# A helical minibinder against a bacterial dehydrogenase

The target is a bacterial dehydrogenase, and the binder is a 63-residue protein with three helices. Nothing here is measured in the lab: all structures and outcomes come from computational prediction.

Target sequence: MTVSPFARALDTALDRSVVPGFSKIGYAVRRRLPTWPADPAIGALAGRHVAVTGATSGLGTATARQLSDLGAHVHLIVRNTDKAADIAAELRGASTTWKCDIGDLDSVRDCAARILADGPPLDGLVHNAGAMPPERAESPQGHELSMSIHVLGPVLLTELLRPAMKGRDARVVFVTSGGMYTQKLPVDDPDYTHGEYSGSTAYARSKRTQVELLPILTTRWARDGISVYAMHPGWAATPGVTDSLPAFDKVMGPVLRNVDTGADTTTWLIASQPRPRGGGLWMDRRERPTSFLPRTRPTSDERRRIWEWAAQAVDLTP

Starting binder: DYNLPKINDEEEEITLKLVDELMHSKLGVTFKNAEKIYNKAIKEGASEKVLFYFTFFYIIMQY

In silico complex, binder last:
Amino acid sequence: MTVSPFARALDTALDRSVVPGFSKIGYAVRRRLPTWPADPAIGALAGRHVAVTGATSGLGTATARQLSDLGAHVHLIVRNTDKAADIAAELRGASTTWKCDIGDLDSVRDCAARILADGPPLDGLVHNAGAMPPERAESPQGHELSMSIHVLGPVLLTELLRPAMKGRDARVVFVTSGGMYTQKLPVDDPDYTHGEYSGSTAYARSKRTQVELLPILTTRWARDGISVYAMHPGWAATPGVTDSLPAFDKVMGPVLRNVDTGADTTTWLIASQPRPRGGGLWMDRRERPTSFLPRTRPTSDERRRIWEWAAQAVDLTP
Amino acid sequence: DYNLPKINDEEEEITLKLVDELMHSKLGVTFKNAEKIYNKAIKEGASEKVLFYFTFFYIIMQY
């Protein structure tokens, strides 16, 4: 086998700490360190209600299972209710299914109204739903679809569900991605209407936007006692990774995290006592920097401007 | 928390341009496309830090 310069660069990056830290090896080492935060108590979520969007595949299913194992009544917010029934049958605890297309703001409003009318108070909300359209597509409301699914729908859903979460020490977790590190906040073009579209870029931009809205959302939702977090799962084995890296996957497959390890930090953020500090990005139960390159760090004004756009897009007062 | 090389402003700009080229590749973010861009960057004299960060970002984009 010919060793390409890029293959050697991959080997070097794996040796330089960060890449092993994202793998299951990094998870396994950190878990054994004395600084590893304590597991949630057995039954930590007994009597609690936690909603998970995108619960029918991958990390969403693993998250729902882990929350159920901690005693939660899990609310599966999904597009495909038949798949949700299969997931619900596997859960150890009680569950309820709510039909919702997170990318469609009218579906989000309808789902929120049904939960407020017929559902319980909520102690947690995990925004796990995701998609990466290969070609530019718009939501029914005319917004770029990655941004709608990852930002607009989740912001609106959380906002509308504030009455159900008020006064409960509720926790909202945005599931983001390591890909967010590659992108600046798209302040001047949140809907990706200019330049050549790339599904990967659109996805990563939306994930950057999730993280950069945290300071504003934290302040806004704190009025109801809601704590807000983002997390990324590290290197989890998912269809996107295995499809994108076929040759790399033969070498790296044994070190990719499974979905249970990838869901660990979300479950810990929801269930842990004392409550983790809100407003930040988490991985392996520790708060992490939001930028590796200064050029990708937005100003407070840039965060405010994109928030004003998002708020207007979902008919909220900024 | 991460032990990453310090990089100057010009090197950051070059890195982000290479990542952008990769993300706009017709066949997507693949090993072959990343390898092609990496090899071209070597020929154009990219610094070791640019090459490291490009490779690092290729890896983390897979999630």
């Amino acid at each position: 086998m010919t060793v390409s310069p890029f293959a050697r660069a991959l080997d070097t990056a794996l040796d330089r700490s960060v890449v092993p830290g994202f793998s299951k090896i990094g998870y396994a080492v950190r878990r054994r360190l004395p600084t590893w935060p304590a597991d949630p108590a057995i039954g930590a979520l007994a009597g609690r209600h936690v909603a998970v969007t995108g619960a029918t595949s991958g990390l969403g299913t693993a998250t729902a299972r882990q929350l159920s194992d901690l005693g939660a009544h899990v609310h599966l917010i999904v597009r495909n209710t038949d798949k949700a029934a299969d997931i619900a049958a596997e859960l150890r605890g009680a569950s309820t299914t709510w039909k919702c297309d997170i990318g469609d703001l009218d579906s989000v409003r309808d789902c929120a109204a049904r939960i407020l009318a017929d559902g319980p108070p909520l102690d947690g909300l995990v925004h796990n739903a995701g998609a990466m359209p290969p070609e530019r597509a718009e939501s029914p409301q005319g917004h770029e679809l990655s941004m709608s699914i990852h930002v607009l729908g989740p912001v609106l859903l959380t906002e509308l569900l504030r009455p159900a979460m008020k006064g409960r020490d509720a926790r909202v977790v945005f599931v983001t991605s390591g890909g967010m590190y590659t992108q600046k906040l798209p302040v001047d073009d949140p809907d990706y209407t200019h330049g050549e579209y790339s599904g990967s870029t659109a996805y990563a931009r939306s994930k950057r936007t999730q993280v950069e809205l945290l300071p504003i959302l934290t302040t806004r939702w704190a009025r109801d006692g809601i704590s807000v977090y983002a997390m990324h799962p590290g290197w989890a084995a998912t269809p996107g990774v295995t499809d994108s890296l076929p040759a790399f996957d033969k070498v790296m497959g044994p070190v990719l995290r499974n979905v249970d390890t990838g869901a660990d930090t979300t479950t810990w953020l929801i269930a842990s006592q004392p409550r983790p500090r809100g407003g930040g990005l988490w991985m392996d139960r520790r708060e992490r920097p939001t930028s590796f390159l200064p050029r990708t760090r937005p100003t407070s004004d840039e965060r405010r401007r994109i928030w004003e756009w998002a708020a207007q897009a979902v008919d909220l007062t900024p | 928390d991460y032990n990453l090389p310090k990089i100057n402003d010009e090197e950051e700009e070059i890195t982000l341009k290479l990542v952008d080229e990769l993300m706009h590749s017709k066949l997507g973010v693949t090993f072959k496309n990343a390898e092609k861009i990496y090899n071209k960057a070597i020929k154009e004299g990219a610094s070791e830090k640019v090459l490291f960060y490009f490779t690092f970002f290729y890896i983390i984009m897979q999630y």

The binder's first helix lies along target Leu293 to Thr296 and reaches Thr182 and Ser198. Its second helix covers a largely nonpolar patch around target Pro5, Phe6 and Leu10. The third, rich in aromatic residues, runs from that patch toward target Tyr181 and Trp235, while the binder's N-terminal loop rests on target Val18 and Phe292. Each variant is compared with its parent, the best design up to that point.

## 1. L16Q+F56Y

With L16Q+F56Y, the design ranks lower and is set aside. In the parent, binder Leu16 in helix 1 packs against target Leu293, Arg295 and Thr296, and binder Phe56 in helix 3 against target Val18 and Phe292. Both mutations bring polar groups into nonpolar contacts, which may cost more in lost hydration than it returns. The variant has no reliable pose, and either mutation could be responsible.

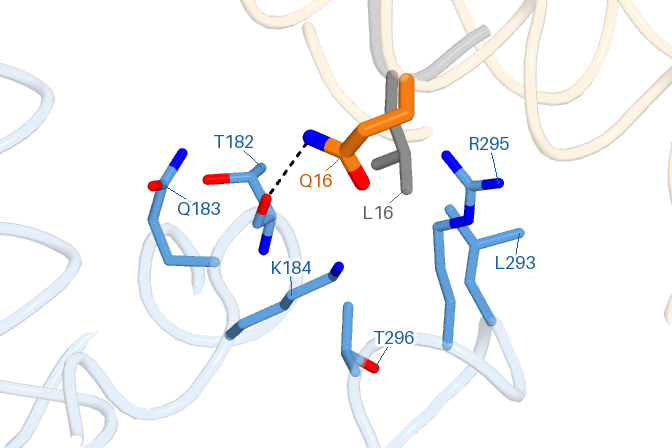
L16Q near target Leu293, Arg295 and Thr296, with the old side chain in gray, the new one in orange and target residues in blue. Throughout, dashed lines are the polar contacts of just the one model drawn; the text goes by what most predictions agree on, which may be fewer bonds.

## 2. E12R+F52P

The pair E12R+F52P makes binding far less likely, by the model. Binder Glu12 lies against target Leu293 to Arg295 and hydrogen-bonds to the Arg295 backbone, so arginine would put like charges side by side. Binder Phe52 has no consistent target contact, but proline could distort helix 3. Both explanations are plausible, and the variant's placement is too uncertain to choose between them.

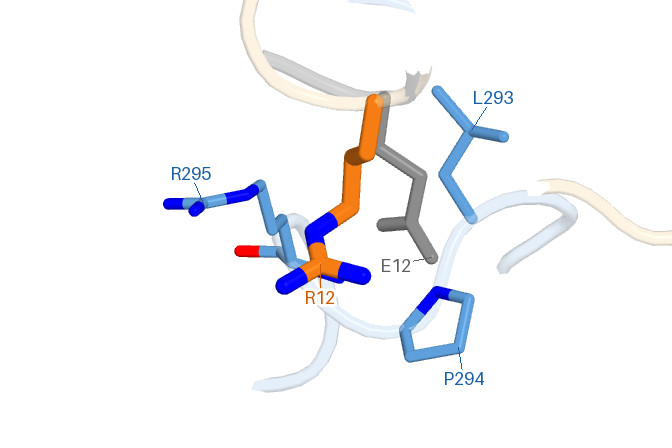
E12R, laid onto the parent's pose, beside target Leu293, Pro294 and Arg295.

## 3. F57D

Predicted affinity is far lower with F57D, and the parent stays. Binder Phe57 projects from helix 3 onto target Thr182 and Leu293. Aspartate is much smaller and carries a charge that is costly to shield from water. No dependable pose emerges, but the result suggests that this site needs a nonpolar side chain.

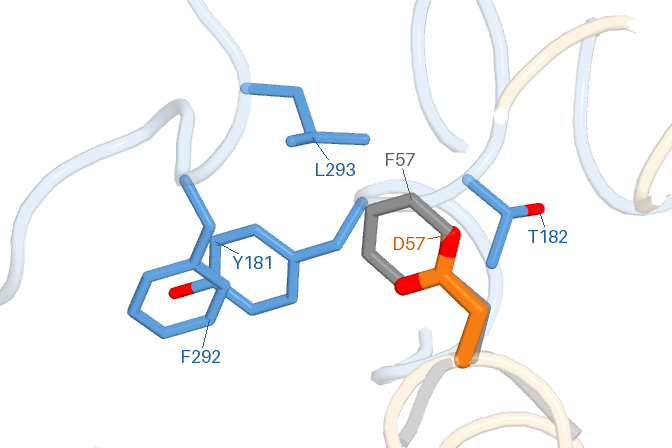
F57D among target Tyr181, Thr182, Phe292 and Leu293.

## 4. Y2F

The Y2F variant ranks about level with the parent and is not adopted. Binder Tyr2, in the N-terminal loop, rests on target Val18, Phe22, Pro289 and Phe292. Phenylalanine, which lacks only the hydroxyl, keeps no lasting contact, while binder Ile7 comes to lie on target Leu293. The loop seems able to rearrange at little cost.

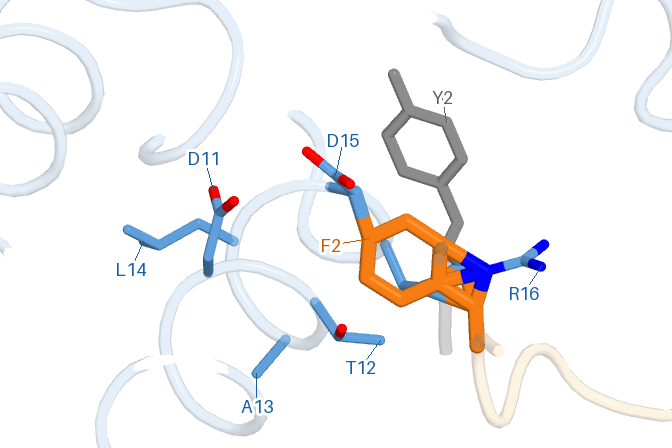
Y2F, with the old binder laid onto the new pose, near target Asp11 to Arg16.

## 5. L4T+Y38A

Combining L4T+Y38A sends the design far down the ranking. Binder Leu4 sits on target Val18 and Phe292, and binder Tyr38 in helix 2 covers target Pro5, Phe6 and Ala9. Both replacements are smaller, so the pair probably gives up nonpolar packing on separate patches. The model cannot place this variant securely, and the share of each mutation is unknown.

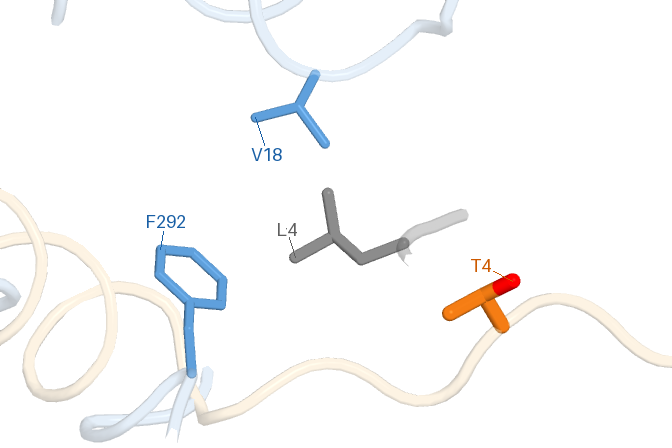
L4T, laid onto the parent's pose, with target Val18 and Phe292.

## 6. D1I+T30L

By the model, D1I+T30L is far less likely to bind. Binder Asp1 forms salt bridges with target Arg286 and Arg288, which isoleucine cannot do. Binder Thr30, in the loop before helix 2, only grazes target Ser244, and leucine there might disturb the turn. Without a trustworthy pose or separate variants, the drop cannot be assigned to the lost charge.

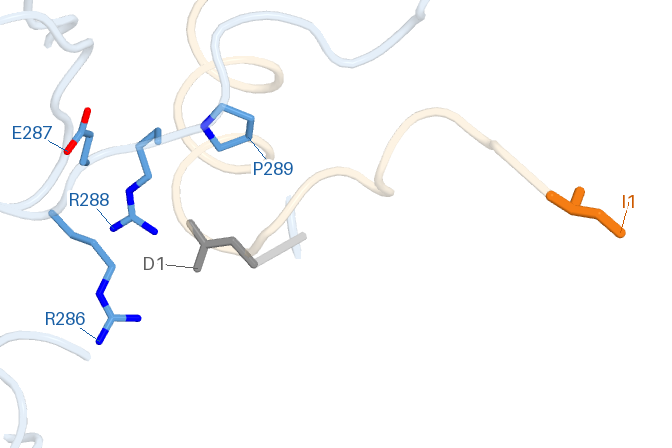
D1I, laid onto the parent's pose, beside target Arg286 to Pro289.

## 7. V19A+Y38L

For V19A+Y38L, predicted affinity is lower, and the starting design remains the parent. Binder Val19 in helix 1 packs on target Thr182, which alanine may be too short to reach. Leucine keeps binder position 38 nonpolar but lacks the flat ring that covers target Pro5 and Phe6. Both variants that replace Tyr38 lose ground, which hints that the ring matters, though each carries another mutation and has an uncertain pose.

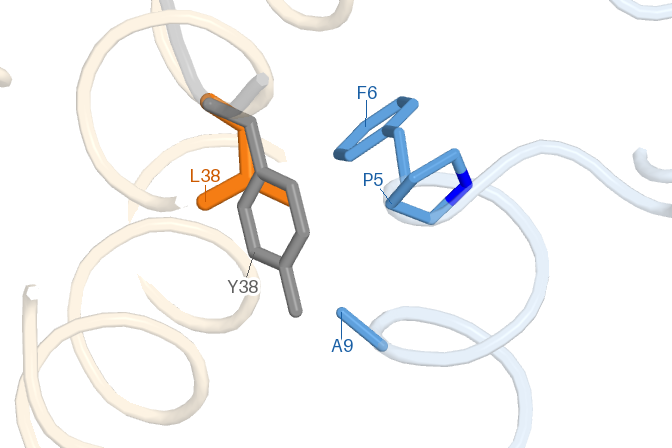
Y38L beside target Pro5, Phe6 and Ala9.

## 8. I42L

I42L leaves predicted affinity essentially unchanged and is not carried forward. At this position in binder helix 2, leucine touches target Pro5 just as isoleucine does. Elsewhere, binder Tyr63 loses contact with target Ala236. The Pro5 contact appears indifferent to how the side chain branches.

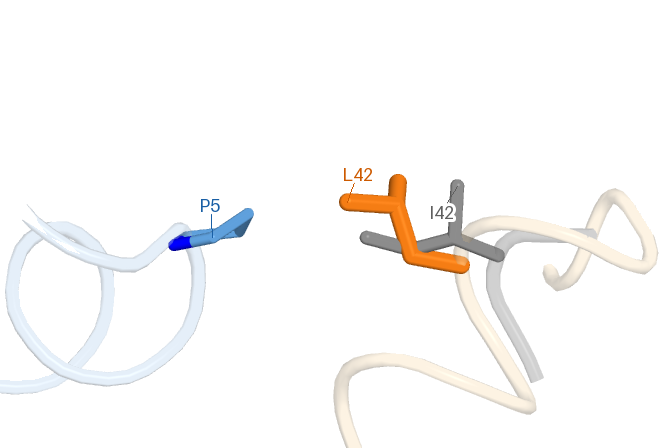
I42L next to target Pro5.

## 9. Y53D

The Y53D variant ranks far lower than the parent. Binder Tyr53 in helix 3 packs on target Leu293, as do binder Leu16 and Phe57. A short, charged aspartate would probably break up this nonpolar cluster, and it also favors helix formation less. The model finds no convincing pose to test that reading.

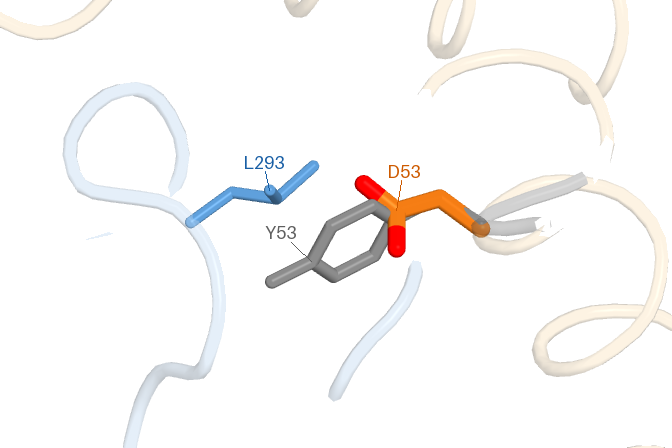
Y53D, laid onto the parent's pose, with target Leu293.

## 10. F57L+I60Q

With F57L+I60Q, predicted affinity is far higher, and this variant becomes the parent. In helix 3, binder position 57 moves from target Thr182 and Leu293 to Tyr181. Binder Ile60 touches target Phe22, Gly178 and Tyr181, whereas Gln60 lies against Tyr181 and Phe292. Binder Ile59 trades target Val19 for Leu14, and helix 1 loses a backbone hydrogen bond to target Arg295 and a contact with Thr201.

These shifts suggest that the binder settles slightly differently. Unlike aspartate, leucine trims position 57 while keeping it nonpolar, and glutamine is flexible enough to lie along aromatic rings. Neither mutation is tested alone, so the credit belongs to the pair.

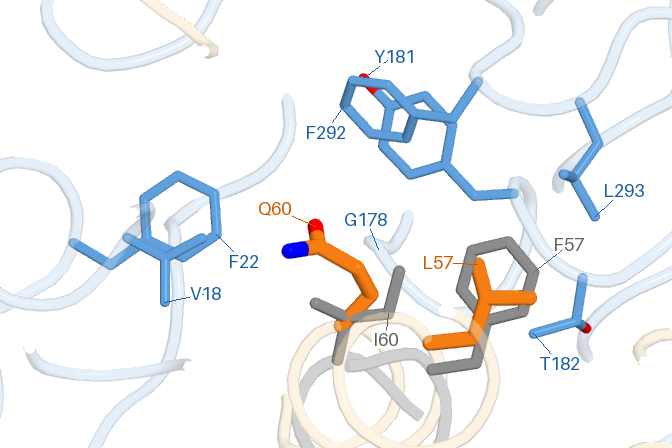
F57L and I60Q among target Phe22, Gly178, Tyr181, Thr182, Phe292 and Leu293.

## 11. Y63M

Adding Y63M makes binding more likely, by the model, and the mutation is kept. In the current parent, the binder's terminal Tyr63 only brushes target Ser177, Gly178 and Pro233 to Trp235. Methionine packs against target His232, Gly234 and Trp235. Its slender, flexible chain probably follows this loop more closely than a rigid ring can.

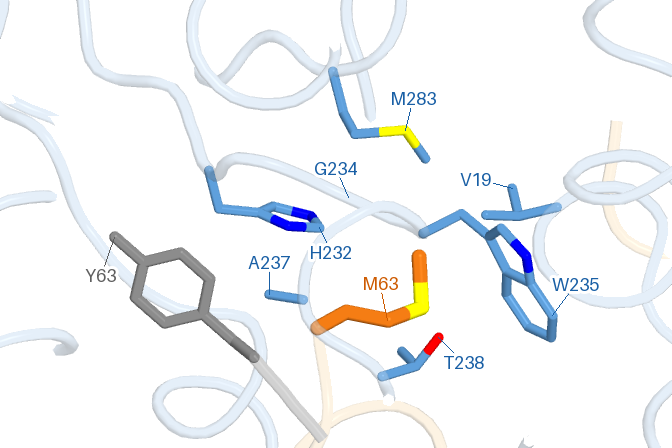
Y63M near target His232, Gly234 and Trp235.

## 12. E35A

E35A ranks lower, so the parent is retained. Binder Glu35 in helix 2 hydrogen-bonds to target Ser4 and packs on Phe6. Alanine still touches Phe6 but cannot form the bond, and binder Thr55 also loses contact with target Ala13. A polar partner for Ser4 may help hold this edge of the interface in place.

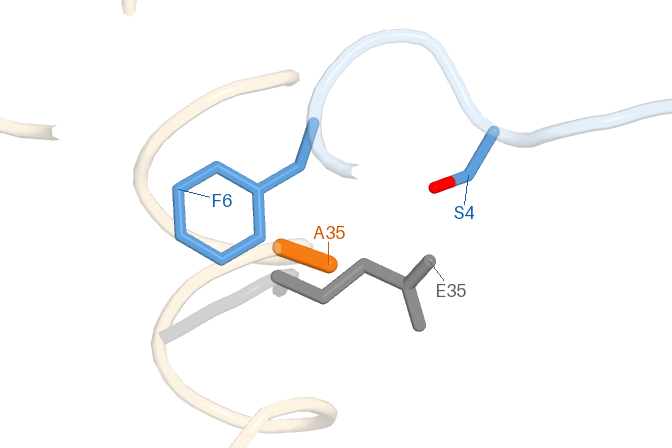
E35A with target Ser4 and Phe6.

## 13. F31Y+E35K

The variant F31Y+E35K ranks higher and takes over as parent. Binder Lys35 packs on target Phe6 but, like alanine, makes no hydrogen bond to Ser4. This time binder Tyr31, a turn earlier in helix 2, supplies that bond. Its ring keeps phenylalanine's contacts with target Phe6, Leu10 and Ser244 and exchanges Ala7 for Gly240, while binder Gln62 leaves target Val241.

Together with E35A, this suggests that Ser4 benefits from a partner, which can come from either position. The separate contributions of tyrosine and lysine remain unresolved.

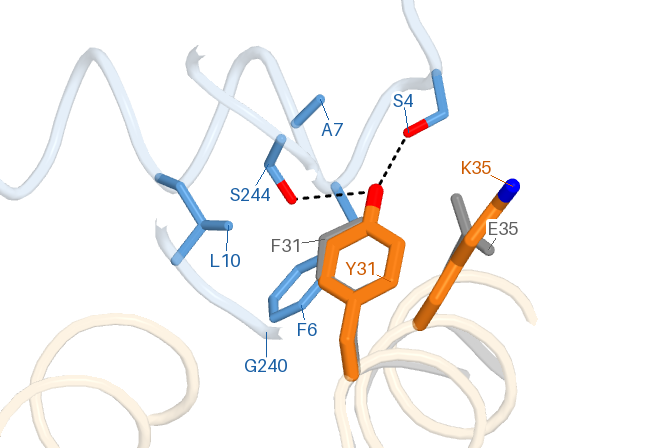
F31Y and E35K among target Ser4, Phe6, Ala7, Leu10, Gly240 and Ser244.

## 14. H24S

Predicted affinity is lower for H24S, which is dropped. Binder His24, at the end of helix 1, hydrogen-bonds to the backbone of target Glu196 and packs on Glu196 and Ser198. Serine makes only a glancing contact with Ser198, so it is probably too short despite being polar. Elsewhere, binder Met63 gains target Phe22, while binder Tyr31 and Gln62 lose target Gly240 and Thr238, respectively.

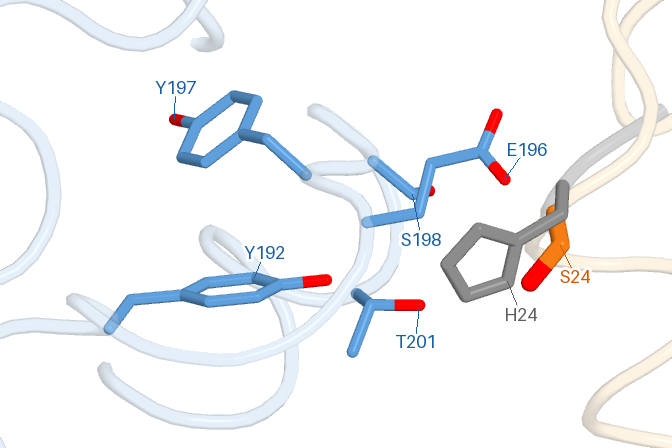
H24S near target Tyr192, Glu196 and Ser198.

## 15. T15I+M63Y

By the model, T15I+M63Y is less likely to bind, and the parent stands. Binder Thr15 in helix 1 lightly touches target Leu293, and isoleucine holds no regular contact. The restored binder Tyr63 packs on target Ser177 and Tyr203, away from methionine's site at His232, Gly234 and Trp235. Nearer position 15, the binder gains contacts with target Arg295 but loses some with Leu293 and Thr296. The result agrees with the earlier preference for methionine, although T15I may contribute.

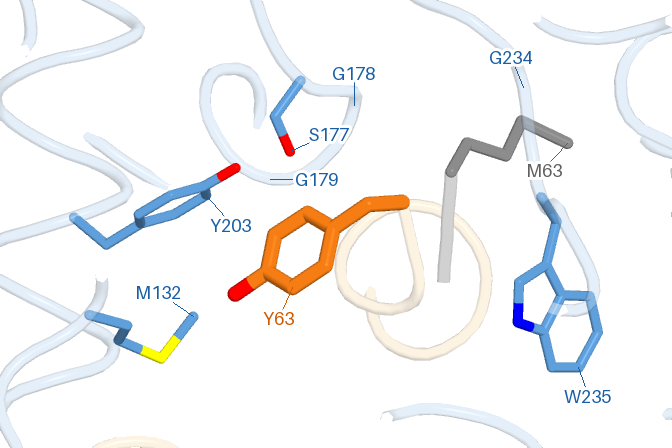
M63Y among target Ser177, Tyr203, Gly234 and Trp235.

## 16. T15F+V29L

T15F+V29L ranks far lower and is discarded. Binder Thr15 makes only slight contact with target Leu293, as does binder Val29, in the loop after helix 1, with target Ser200. Larger side chains might crowd the interface or the binder's own fold. However, the variant's pose is unreliable, and such faint contacts do not explain so large a fall.

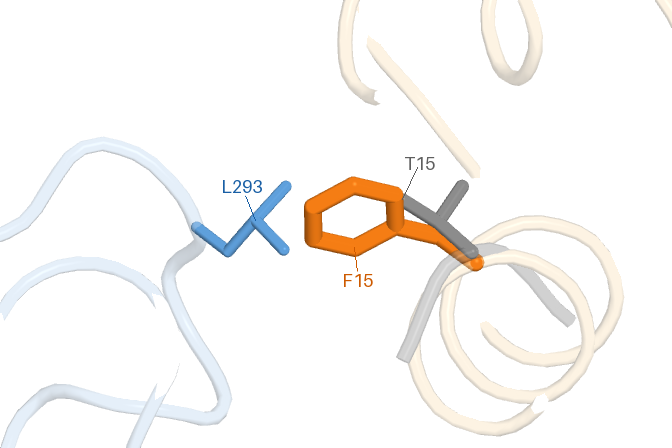
T15F, laid onto the parent's pose, beside target Leu293.

## The resulting design

The best design is variant 13, which carries F31Y+E35K+F57L+I60Q+Y63M. It ranks far higher than the start, and its interface is predicted with confidence.

Final binder: DYNLPKINDEEEEITLKLVDELMHSKLGVTYKNAKKIYNKAIKEGASEKVLFYFTFLYIQMQM

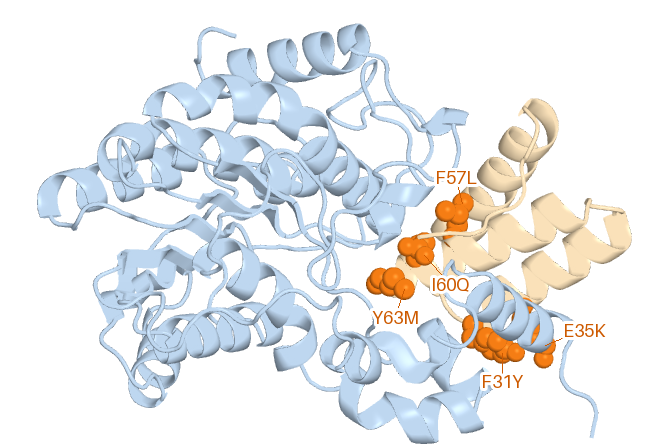
The final complex, with the target in pale blue, the binder in pale orange and side chains that differ from the start as orange spheres.

## What this target wants from a binder

The predictions favor nonpolar cover on two target patches. Binder Tyr31, Tyr38, Thr55 and Tyr58 cover the one around target Phe6, and binder Leu4, Leu16, Tyr53, Phe56 and Leu57 cover target Phe292 and Leu293. Beside target Tyr181, binder Leu57 and Gln60 are favored as a pair, and flexible methionine is preferred to tyrosine at binder position 63, against target Trp235.

At the edges, the predictions favor polar groups with enough reach: binder Tyr31 or Glu35 for target Ser4, and binder His24 for the backbone of target Glu196. Binder Glu12 and Glu13 complement target Arg295, though neither is tested alone. Binder positions 2 and 42 tolerate conservative swaps.

The clearest things to avoid are aspartate at binder positions 53 and 57 and shortening binder position 24 or 35 so that its hydrogen bond goes unreplaced. Paired mutations also caution, less conclusively, against proline in helix 3, removing the ring at position 38, and adding bulk at position 15.